# What does a MoaD/ThiS family protein want from an antibody? One site, mutant by mutant

The target is a bacterial MoaD/ThiS family protein, a small ubiquitin-like fold of the kind that carries sulfur in cofactor biosynthesis. The sequence below may be one domain of something larger.

Target: MNLTVFYFGLLAERRGLSEERLTTSATTPAALYAELDARHGLGLATSDFRAAVNDEFVAWDHPLSENDSVALLPPMSGG

The site is mostly a greasy strand surface (Phe6, Phe8, Ala71, Leu73), with Phe57 and Met76 nearby. Two acids, Glu19 and Asp55, add negative charge, and Ser18 and Gly9 sit in neighbouring loops. The binder is an antibody Fv, with heavy chain HC and light chain LC.

Starting Fv, HC then LC: VH: QVQLVQSGGGVVQPGRSLKLSCLASGYKISFYFMNWVKQRPGRGLEWIGRILSLLDIVHYNQDFKDRFTISRDKSKNTLYLQMNSLRPEDTAVYYCARGNETYIDDWGQGTLVTVSS VL: DIQMTQSPSTLSASVGDRVTITCKASENIYKYLSWYQQKPGKAPKLLIYGASNLQTGVPSRFSGSGSGTDFTLTISSLQPDDFATYYCGQTYSFPFTFGQGTKVEVK

In silico complex, binder last:
Amino acid sequence: MNLTVFYFGLLAERRGLSEERLTTSATTPAALYAELDARHGLGLATSDFRAAVNDEFVAWDHPLSENDSVALLPPMSGG
Amino acid sequence: QVQLVQSGGGVVQPGRSLKLSCLASGYKISFYFMNWVKQRPGRGLEWIGRILSLLDIVHYNQDFKDRFTISRDKSKNTLYLQMNSLRPEDTAVYYCARGNETYIDDWGQGTLVTVSS
Amino acid sequence: DIQMTQSPSTLSASVGDRVTITCKASENIYKYLSWYQQKPGKAPKLLIYGASNLQTGVPSRFSGSGSGTDFTLTISSLQPDDFATYYCGQTYSFPFTFGQGTKVEVK
């Protein structure tokens, strides 16, 4: 499955980039994040941030589709 | 192909208002910080503010916050700058620009606003 | 507000020259520094982000270095297309601020 992933805040800082196209066998945001966390050491629990798929906030078990855009949005502080 | 196309500029009298538009194509603005930047003739760049459309979070340069409002229409993939109580010193080219949390990478062509009697 | 000061304000150079432009921040901005090129009547174009990362499609003769408060843009061998005005900009702290610009012109 080919996806575009967007990283915000601390996740972007820890990943070292804000956007990437990738291939994964993950079918949910939870599985995708677990893979990315294991690979890149992102270090946030899913209880601490939100996922959005194609402009909509979703549950962590929401089914992903080919070419989805997945955003990982940690708490937006004032700075 | 990623592109920002700007419109809505022109010549206006002091005290009047204008609303600038910035239409994005080739990507959805929802996942980016969308910025407005001012450049007066023969001068440098001045950041006005930015919006993250998905969360409706707006950050302003305090110098502009009183008279300028950043908004968007997600369904039209369009960014706006509402400029009120215009002054002669507001005469400038206004750029919209795409960015992320750490940099600004793609700029529109600019919109000229002229404020004169 | 973080002030960004560029040096020099104007630089005369010939094709083939090595060009160096400096940018000094009034406070530590770590590596949250970008370089932009602007030609008359055109929008700024991103060259370098994160102090040293070359933007896609930008020629490799452009490079950036520095961290903290002192940053440098280098053009290793100036080409005719490189006569333009260059800006640094910081995105560490609100409001985002830019240097006053450096015009690179024909000697």
């Amino acid at each position: 499955m080919n996806l575009t992933v967007f990283y915000f805040g601390l996740l972007a800082e820890r990943r070292g980039l804000s956007e990437e196209r990738l291939t994964t066998s993950a079918t949910t945001p939870a599985a995708l994040y677990a893979e990315l966390d294991a690979r890149h050491g992102l270090g946030l629990a899913t209880s601490d941030f939100r996922a959005a798929v194609n402009d909509e906030f979703v549950a962590w078990d929401h089914p992903l589709s080919e070419n989805d855009s997945v955003a990982l949005l940690p708490p937006m502080s004032g700075g | 192909q990623v592109q920002l196309v700007q419109s809505g500029g022109g010549v206006v009298q002091p005290g009047r208002s204008l609303k600038l538009s910035c239409l994005a194509s080739g990507y959805k603005i929802s996942f980016y910080f969308m910025n407005w930047v001012k450049q007066r003739p023969g001068r440098g760049l001045e950041w006005i503010g930015r919006i993250l459309s998905l969360l409706d979070i707006v950050h302003y340069n305090q110098d502009f916050k009183d008279r300028f409002t950043i908004s968007r229409d997600k369904s039209k993939n369009t960014l706006y700058l509402q400029m009120n109580s215009l002054r002669p010193e507001d005469t400038a080219v206004y750029y919209c620009a795409r960015g992320n949390e750490t940099y600004i990478d793609d700029w529109g062509q600019g919109t000229l606003v002229t404020v004169s009697s | 507000d973080i002030q960004m000061t560029q040096s020099p304000s104007t630089l005369s150079a010939s094709v083939g020259d090595r060009v160096t432009i400096t940018c000094k921040a009034s406070e530590n901005i770590y590596k949250y520094l970008s370089w932009y090129q602007q030609k008359p009547g055109k929008a700024p174009k991103l060259l370098i982000y994160g102090a040293s990362n070359l933007q896609t499609g930008v020629p490799s003769r452009f490079s950036g270095s520095g961290s903290g408060t002192d940053f440098t843009l280098t053009i290793s061998s100036l080409q005719p297309d490189d006569f333009a005005t260059y800006y640094c900009g910081q995105t560490y702290s609100f409001p985002f601020t830019f240097g006053q610009g450096t015009k690179v012109e024909v000697k």

Numbering runs sequentially along each chain. Antibody residues carry HC or LC; residues without a prefix belong to the target. These effects come from computer-predicted structures judged at the binding interface, not from measurements. Each mutant was built on the template, meaning the best design so far.

## 1. HC Leu52, Leu54 and Asn100, with LC Phe94

The mutations were HC leucine 52 to methionine, leucine 54 to histidine and asparagine 100 to aspartate, plus LC phenylalanine 94 to tyrosine. HC Leu52 packed on Phe8, and HC Leu54 on Asp55, Phe57 and Leu73. HC Asn100 hydrogen-bonded to Ser18, while LC Phe94 had no steady contact.

In this mutant, recognition of the target was predicted to be poorer than in the template, which stayed unchanged. The model gave no trustworthy placement for the new side chains. One plausible factor is the more polar histidine among greasy neighbours.

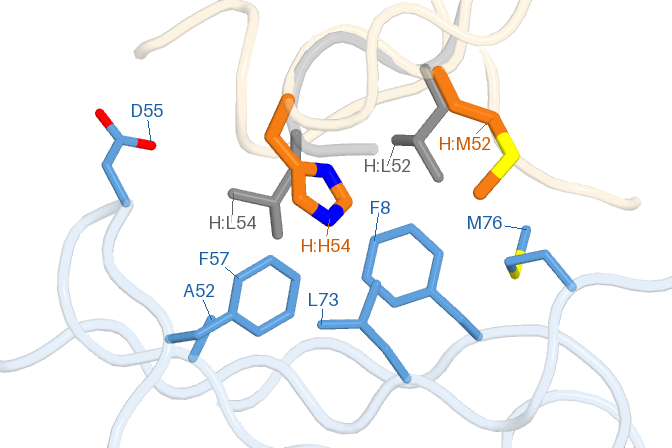
HC leucine 54 to histidine and leucine 52 to methionine, laid onto the earlier design's pose, with old side chains gray, new ones orange and target residues including Phe8, Phe57 and Leu73 blue. These views use one predicted model apiece and draw its polar contacts as dashes; the text goes by what most predictions agree on, which may be fewer bonds.

## 2. HC Ser30 and Tyr32

Here HC serine 30 and tyrosine 32 both became asparagine. HC Ser30 hydrogen-bonded to Asp55. HC Tyr32 packed on Phe6 and hydrogen-bonded to Glu19.

With both mutations in place, affinity for the target would probably decrease, so the template stood. The new contacts could not be read reliably. Asparagine has no aromatic ring to offer Phe6, which may be part of the cost.

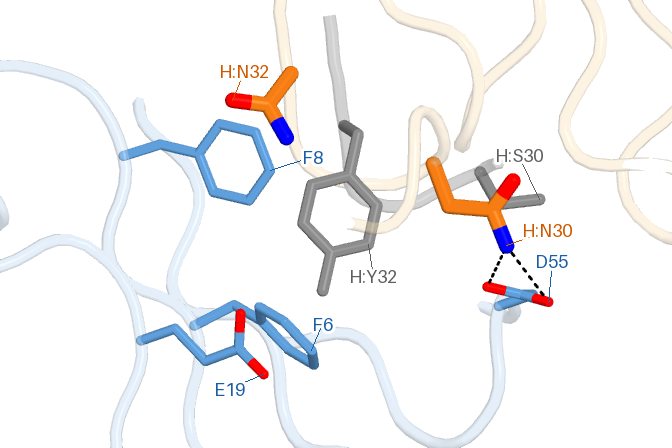
HC tyrosine 32 to asparagine and serine 30 to asparagine, near Phe6, Glu19 and Asp55.

## 3. HC Phe31, Leu54 and Leu55

This mutant combined HC phenylalanine 31 to asparagine, leucine 54 to proline and leucine 55 to isoleucine. HC Phe31 packed broadly, on Phe6, Asn54, Asp55, Ser69 and Ala71. HC Leu54 covered Asp55, Phe57 and Leu73, and HC Leu55 covered Phe57, Leu73 and Met76.

For this binder, the triple mutation was predicted to hinder binding, and the template was kept. No dependable pose emerged. The small, polar asparagine probably suited Phe6 less well than phenylalanine did, but the three changes can't be separated.

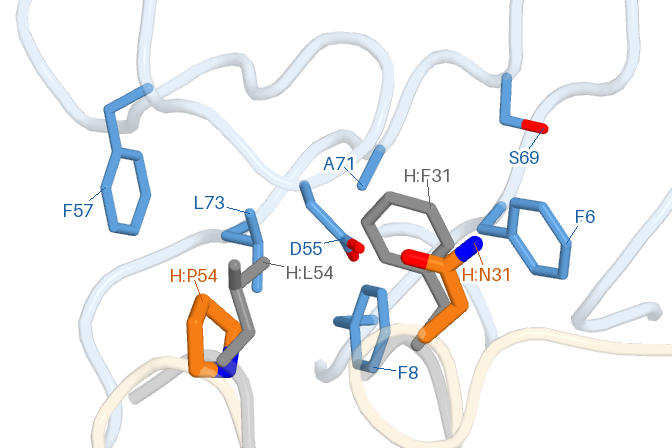
HC phenylalanine 31 to asparagine and leucine 54 to proline, laid onto the earlier design's pose, near Phe6, Ala71 and Leu73.

## 4. HC Tyr32, Leu55 and Asp56

HC tyrosine 32 to asparagine returned, now with leucine 55 to isoleucine and aspartate 56 to glycine. HC Tyr32 still served Phe6 and Glu19, and HC Leu55 still packed on Phe57, Leu73 and Met76. HC Asp56 had no steady contact.

For this mutant, binding to the target probably deteriorated, and the template carried on. The new positions were too uncertain to interpret. Losing the aromatic ring at HC 32 is again a reasonable suspect, though not an isolated one.

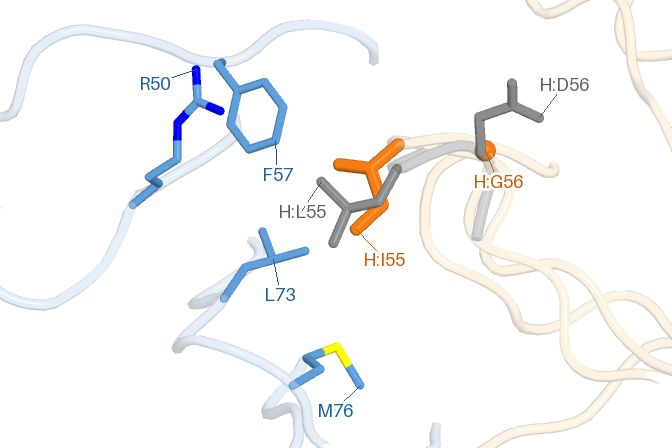
HC leucine 55 to isoleucine and aspartate 56 to glycine, near Arg50, Phe57, Leu73 and Met76.

## 5. HC Lys28, Tyr32, Phe33 and Leu54

Four HC mutations came together: lysine 28 to tyrosine, tyrosine 32 to isoleucine, phenylalanine 33 to methionine and leucine 54 to lysine. HC Lys28 formed a salt bridge with Asp55, and HC Phe33 packed on Phe8. HC Tyr32 and Leu54 had the contacts already described.

What was modelled here appeared to impair binding to the target, so the template was retained. The interface was not resolved with any confidence. Tyrosine 28 carries no positive charge to pair with Asp55, which may have contributed.

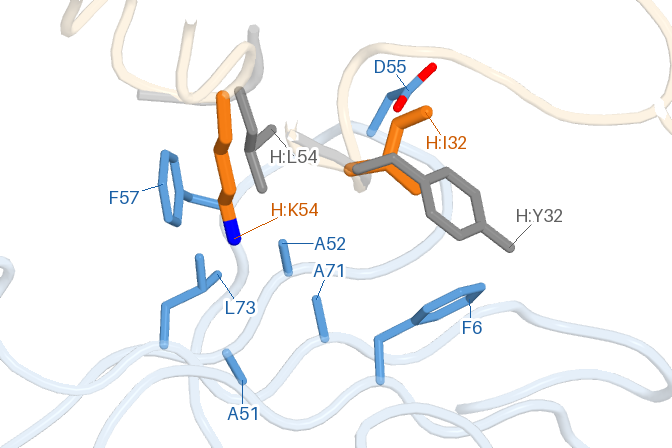
HC leucine 54 to lysine and tyrosine 32 to isoleucine, laid onto the earlier design's pose, near Phe6, Asp55, Phe57 and Leu73.

## 6. HC Asn100 and LC Phe94

The pair was HC asparagine 100 to leucine and LC phenylalanine 94 to glutamine. HC Asn100 packed on and hydrogen-bonded to Ser18; LC Phe94 had no steady contact.

In this mutant, recognition of the target was predicted to be poorer than in the template, which remained in place. The new contacts were unclear, but leucine's side chain cannot hydrogen-bond to Ser18, a likely drawback.

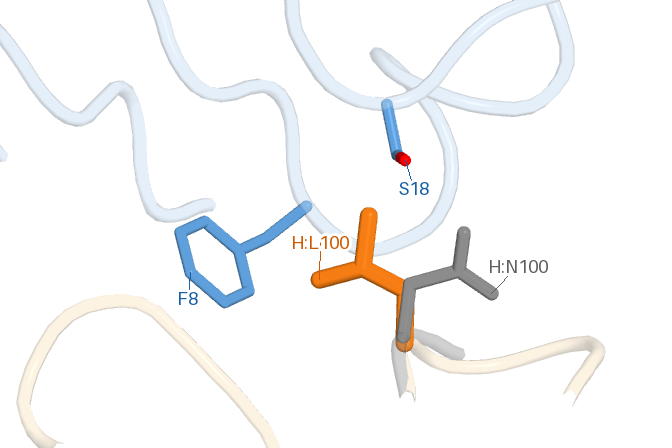
HC asparagine 100 to leucine, laid onto the earlier design's pose, near Phe8 and Ser18.

## 7. HC Lys28, Phe31, Leu55 and Asn100

This mutant carried HC lysine 28 to arginine, phenylalanine 31 to proline, leucine 55 to isoleucine and asparagine 100 to arginine. The old residues were the Asp55 salt bridge, the broad Phe6 to Ala71 packing, the Phe57, Leu73 and Met76 packing, and the Ser18 hydrogen bond.

With all four in place, affinity for the target would probably increase, and this mutant became the template. HC Arg28 kept the salt bridge and HC Ile55 kept all three partners. HC Pro31 retained only Phe6. HC Arg100 packed on Ser18 and Glu19 and formed a salt bridge with Glu19. That new charge pairing is the most plausible gain, though the four mutations were never separated.

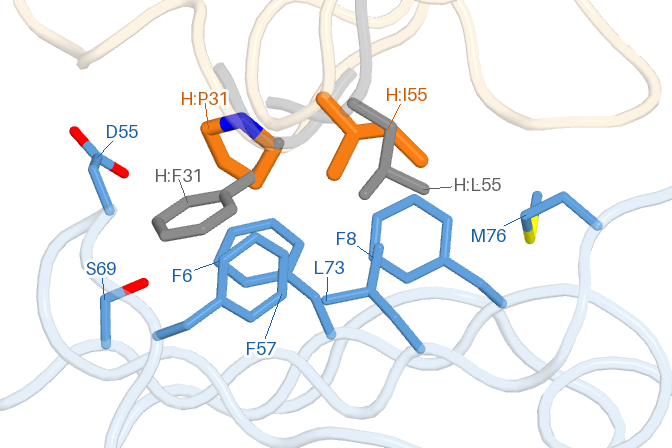
HC phenylalanine 31 to proline and leucine 55 to isoleucine, near Phe6, Phe57, Leu73 and Met76.

## 8. HC Ile57 and Thr102

Next came HC isoleucine 57 to glutamate and threonine 102 to glutamine. HC Ile57 had packed on Met76 in the starting design; HC Thr102 had no steady contact.

For this binder, the double mutation was predicted to help binding, and both changes joined the template. HC Glu57 now packed on Ser77, while HC Gln102 still touched nothing steadily. A polar side chain may suit Ser77, but the contacts explain the gain only partly.

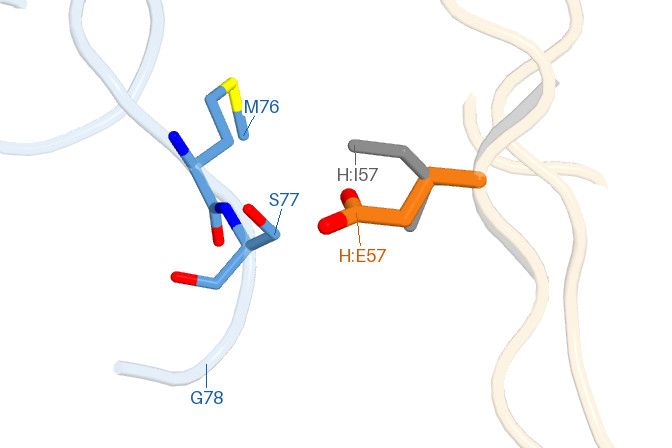
HC isoleucine 57 to glutamate, near Met76, Ser77 and Gly78.

## 9. HC Arg100 and Glu101, with LC Tyr32

The mutations were HC arginine 100 to proline and glutamate 101 to tyrosine, plus LC tyrosine 32 to phenylalanine. HC Arg100 held the Glu19 salt bridge, and HC Glu101 hydrogen-bonded to the backbone of Gly9. LC Tyr32 only grazed Glu13.

For this mutant, binding to the target probably deteriorated badly, so the template was unchanged. The model could not place the new residues convincingly. Proline has no charge to pair with Glu19, a likely part of the large loss.

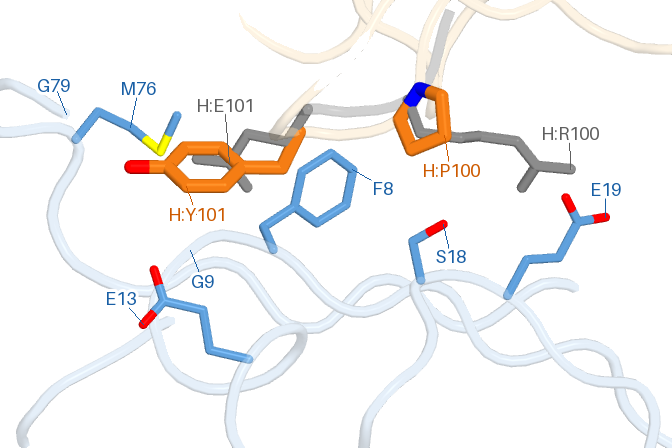
HC glutamate 101 to tyrosine and arginine 100 to proline, near Phe8, Gly9, Ser18 and Glu19.

## 10. HC Ile29, Pro31 and Tyr32

This mutant had HC isoleucine 29 to methionine, proline 31 to phenylalanine and tyrosine 32 to phenylalanine. HC Ile29 had no steady contact, and HC Pro31 packed on Phe6. HC Tyr32 packed on Phe6 and Glu19 and hydrogen-bonded to Glu19.

What was modelled here appeared to impair binding to the target, and the template stayed. HC Phe31 regained wide packing, from Phe6 and Ala52 to Ala71. However, HC Phe32 kept only Phe6, and HC Arg100 lost its packing on Ser18 and Glu19. The missing tyrosine hydroxyl probably mattered: more contact at HC 31 did not make up the difference.

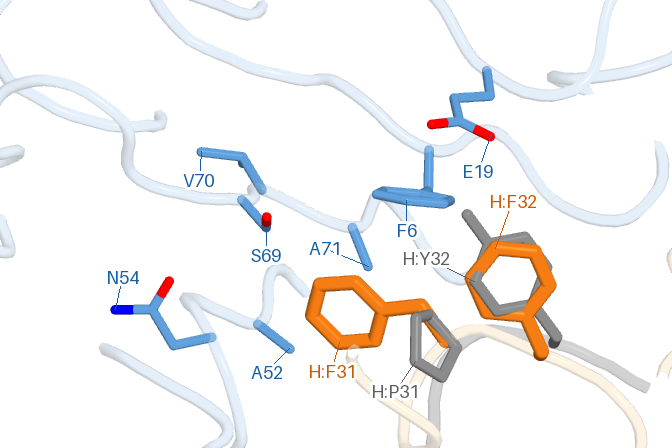
HC proline 31 to phenylalanine and tyrosine 32 to phenylalanine, near Phe6, Glu19, Asn54 and Ala71.

## 11. HC Pro31 and Leu54

Both HC proline 31 and leucine 54 became tyrosine. HC Pro31 packed on Phe6, and HC Leu54 on Asp55 and Leu73.

In this mutant, recognition of the target was predicted to be far poorer than in the template, which was kept. With no reliable pose, the contacts don't explain the drop; two bulkier side chains may simply have been hard to fit.

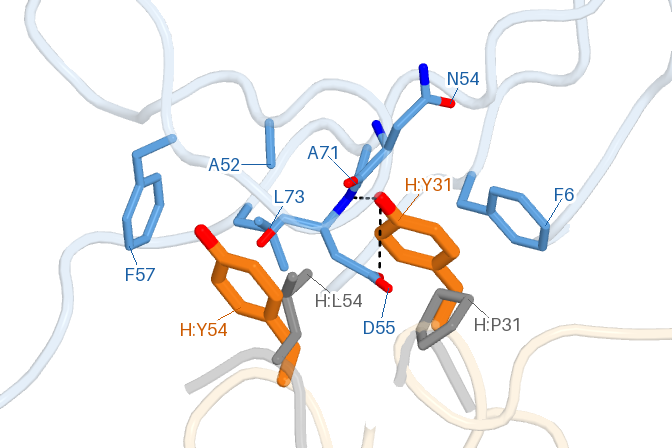
HC leucine 54 to tyrosine and proline 31 to tyrosine, near Phe6, Asp55, Phe57 and Leu73.

## 12. HC Arg28, Phe33 and Glu101

The trio was HC arginine 28 to lysine, phenylalanine 33 to glutamate and glutamate 101 to isoleucine. In the template, HC Arg28 made only marginal contact with Asp55. HC Phe33 packed on Phe8, and HC Glu101 hydrogen-bonded to the backbone of Gly9.

With these mutations, affinity for the target would probably decrease sharply, so none was carried forward. The new arrangement was not trustworthy. A negative charge facing greasy Phe8 is a likely contributor.

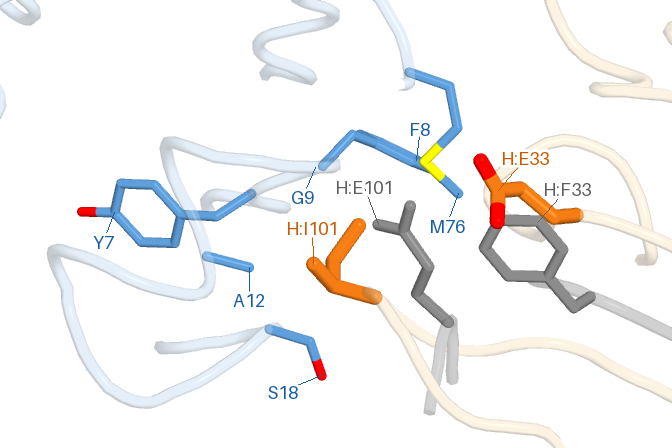
HC glutamate 101 to isoleucine and phenylalanine 33 to glutamate, near Phe8, Gly9 and Ala12.

## 13. HC Tyr32, Leu54 and Glu101

HC tyrosine 32 to phenylalanine was combined with leucine 54 to isoleucine and glutamate 101 to tryptophan. The old residues served Phe6 and Glu19, Asp55 and Leu73, and the backbone of Gly9, respectively.

For this binder, the triple mutation was predicted to hinder binding strongly, leaving the template as it was. No new contact could be trusted. Tryptophan is much larger than glutamate and uncharged, so it probably replaced the Gly9 interaction poorly.

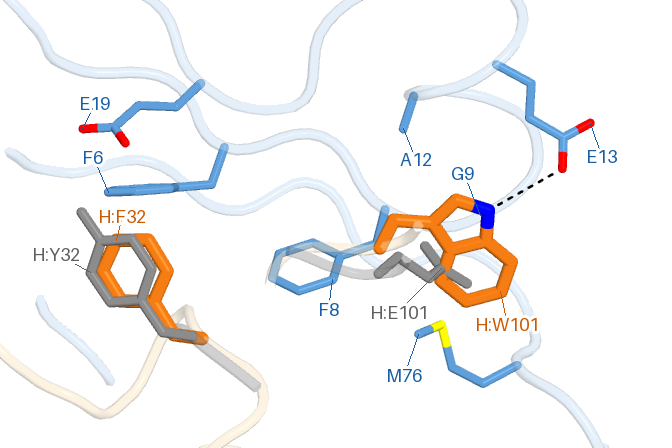
HC glutamate 101 to tryptophan and tyrosine 32 to phenylalanine, near Phe6, Phe8, Gly9 and Glu19.

## 14. HC Arg28 and Leu52

HC arginine 28 went to leucine and leucine 52 to phenylalanine. HC Arg28 was still marginal against Asp55, and HC Leu52 packed on Phe8.

For this mutant, binding to the target probably deteriorated badly, and the template persisted. HC Phe52 packed on both Phe8 and Leu73, and HC Lys74 picked up a salt bridge with Glu56. Meanwhile HC Arg100 lost its packing on Ser18 and Glu19, and HC Tyr32 its packing on Glu19. Those losses near Glu19 may outweigh the gains.

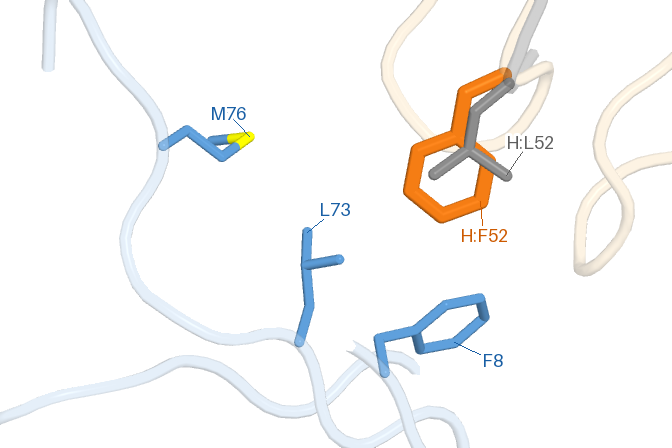
HC leucine 52 to phenylalanine, near Phe8, Leu73 and Met76.

## 15. HC Val58 and Asp105, with LC Thr91

The mutations were HC valine 58 to isoleucine and aspartate 105 to serine, plus LC threonine 91 to valine. None of the three old residues had a steady target contact.

What was modelled here appeared to enhance binding to the target, and all three changes entered the template. The new residues touched nothing steadily either. Elsewhere, HC Arg100 exchanged its Glu19 salt bridge for hydrogen bonds to the backbone of Tyr7 and Ser18, and HC Leu54 now packed on Phe8. Any effect was therefore indirect, and the contacts don't show how it arose.

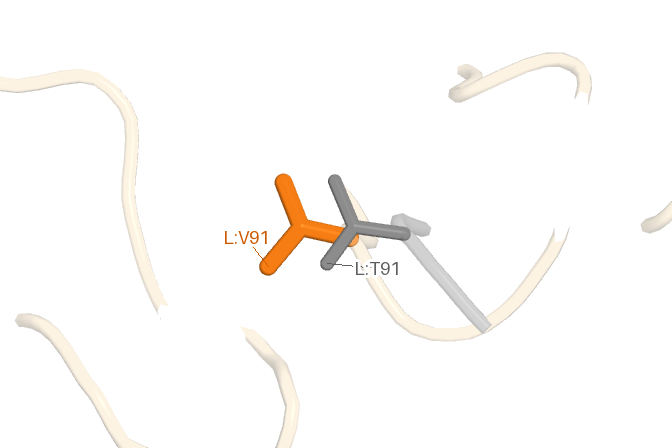
LC threonine 91 to valine, with no target residue close enough to be drawn.

## 16. HC Arg28, Phe33, Arg100 and Tyr103

Four HC mutations were made: arginine 28 to glutamine, phenylalanine 33 to methionine, arginine 100 to phenylalanine and tyrosine 103 to leucine. HC Arg28 again had its Asp55 salt bridge, and HC Phe33 packed on Phe8. HC Arg100 packed on Phe6 and Ser18 and hydrogen-bonded to Ser18 and to the backbone of Tyr7. HC Tyr103 just reached Ser18.

In this mutant, recognition of the target was predicted to be far poorer than in the template, which was retained. The new pose was unreliable. Phenylalanine 100 cannot replace arginine's side-chain hydrogen bonds, a probable part of the loss.

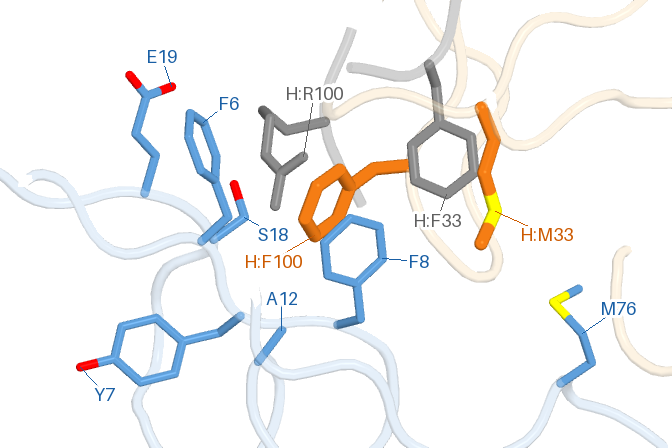
HC arginine 100 to phenylalanine and phenylalanine 33 to methionine, near Phe6, Tyr7, Phe8 and Ser18.

## 17. HC Ser30 and Arg100, with LC Tyr32

This mutant joined HC serine 30 to histidine and arginine 100 to tyrosine with LC tyrosine 32 to glycine. HC Ser30 packed on Asp55, HC Arg100 had the network just described, and LC Tyr32 now hydrogen-bonded to Glu13.

With these mutations, affinity for the target would probably decrease, so the template held. HC His30 kept Asp55, and HC Tyr100 packed on Ser18 and Glu19 and hydrogen-bonded to Glu19. LC Gly32, with no side chain, lost Glu13, and HC Glu101 lost its packing on Phe8 and Ala12. Those losses plausibly outweighed the new Glu19 bond.

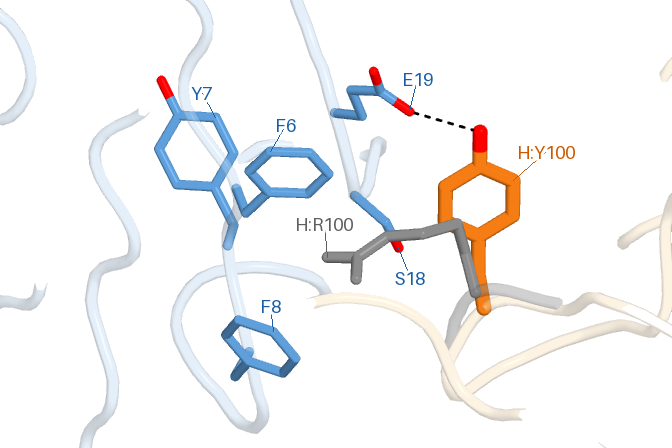
HC arginine 100 to tyrosine, near Phe6, Tyr7, Ser18 and Glu19.

## Where it ended up, and what this target wants

The best design was the mutant from trial 15, carrying the changes from trials 7, 8 and 15. It was predicted to be far better than the start, with moderate confidence in its interface. Whether it really binds is unknown.

Final Fv, HC then LC: VH: QVQLVQSGGGVVQPGRSLKLSCLASGYRISPYFMNWVKQRPGRGLEWIGRILSLIDEIHYNQDFKDRFTISRDKSKNTLYLQMNSLRPEDTAVYYCARGREQYISDWGQGTLVTVSS VL: DIQMTQSPSTLSASVGDRVTITCKASENIYKYLSWYQQKPGKAPKLLIYGASNLQTGVPSRFSGSGSGTDFTLTISSLQPDDFATYYCGQVYSFPFTFGQGTKVEVK

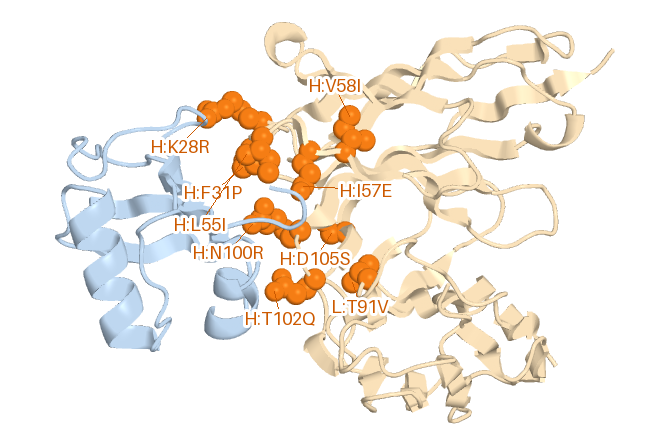
The whole final complex, with the target pale blue, the binder pale orange and side chains that differ from the start shown as orange spheres.

The predictions favor a greasy core ringed by well-placed polar and charged groups. For the core, they favor keeping leucine at HC 52 and 54 and phenylalanine at HC 33, facing Phe8 and Leu73. Every replacement tried there sat in a losing mutant, although always alongside other changes. HC 55 accepted isoleucine against Phe57, at least in good company.

Around the core, the predictions favor arginine at HC 28 for Asp55 and at HC 100 for the Ser18 and Glu19 side. They also favor tyrosine at HC 32, which offers a ring to Phe6 and a hydrogen bond to Glu19, and glutamate at HC 101 for the backbone of Gly9. Serine at HC 30 and tyrosine at LC 32 look worth keeping, on thinner evidence. Proline at HC 31 did better in company than the larger aromatics that replaced it, so more contact was not automatically better.

What to avoid, on these predictions, is a negative charge against Phe8, uncharged side chains at HC 100, and bulky or greasy replacements at HC 101. Since nearly every mutant mixed several mutations, these are leanings to test one at a time.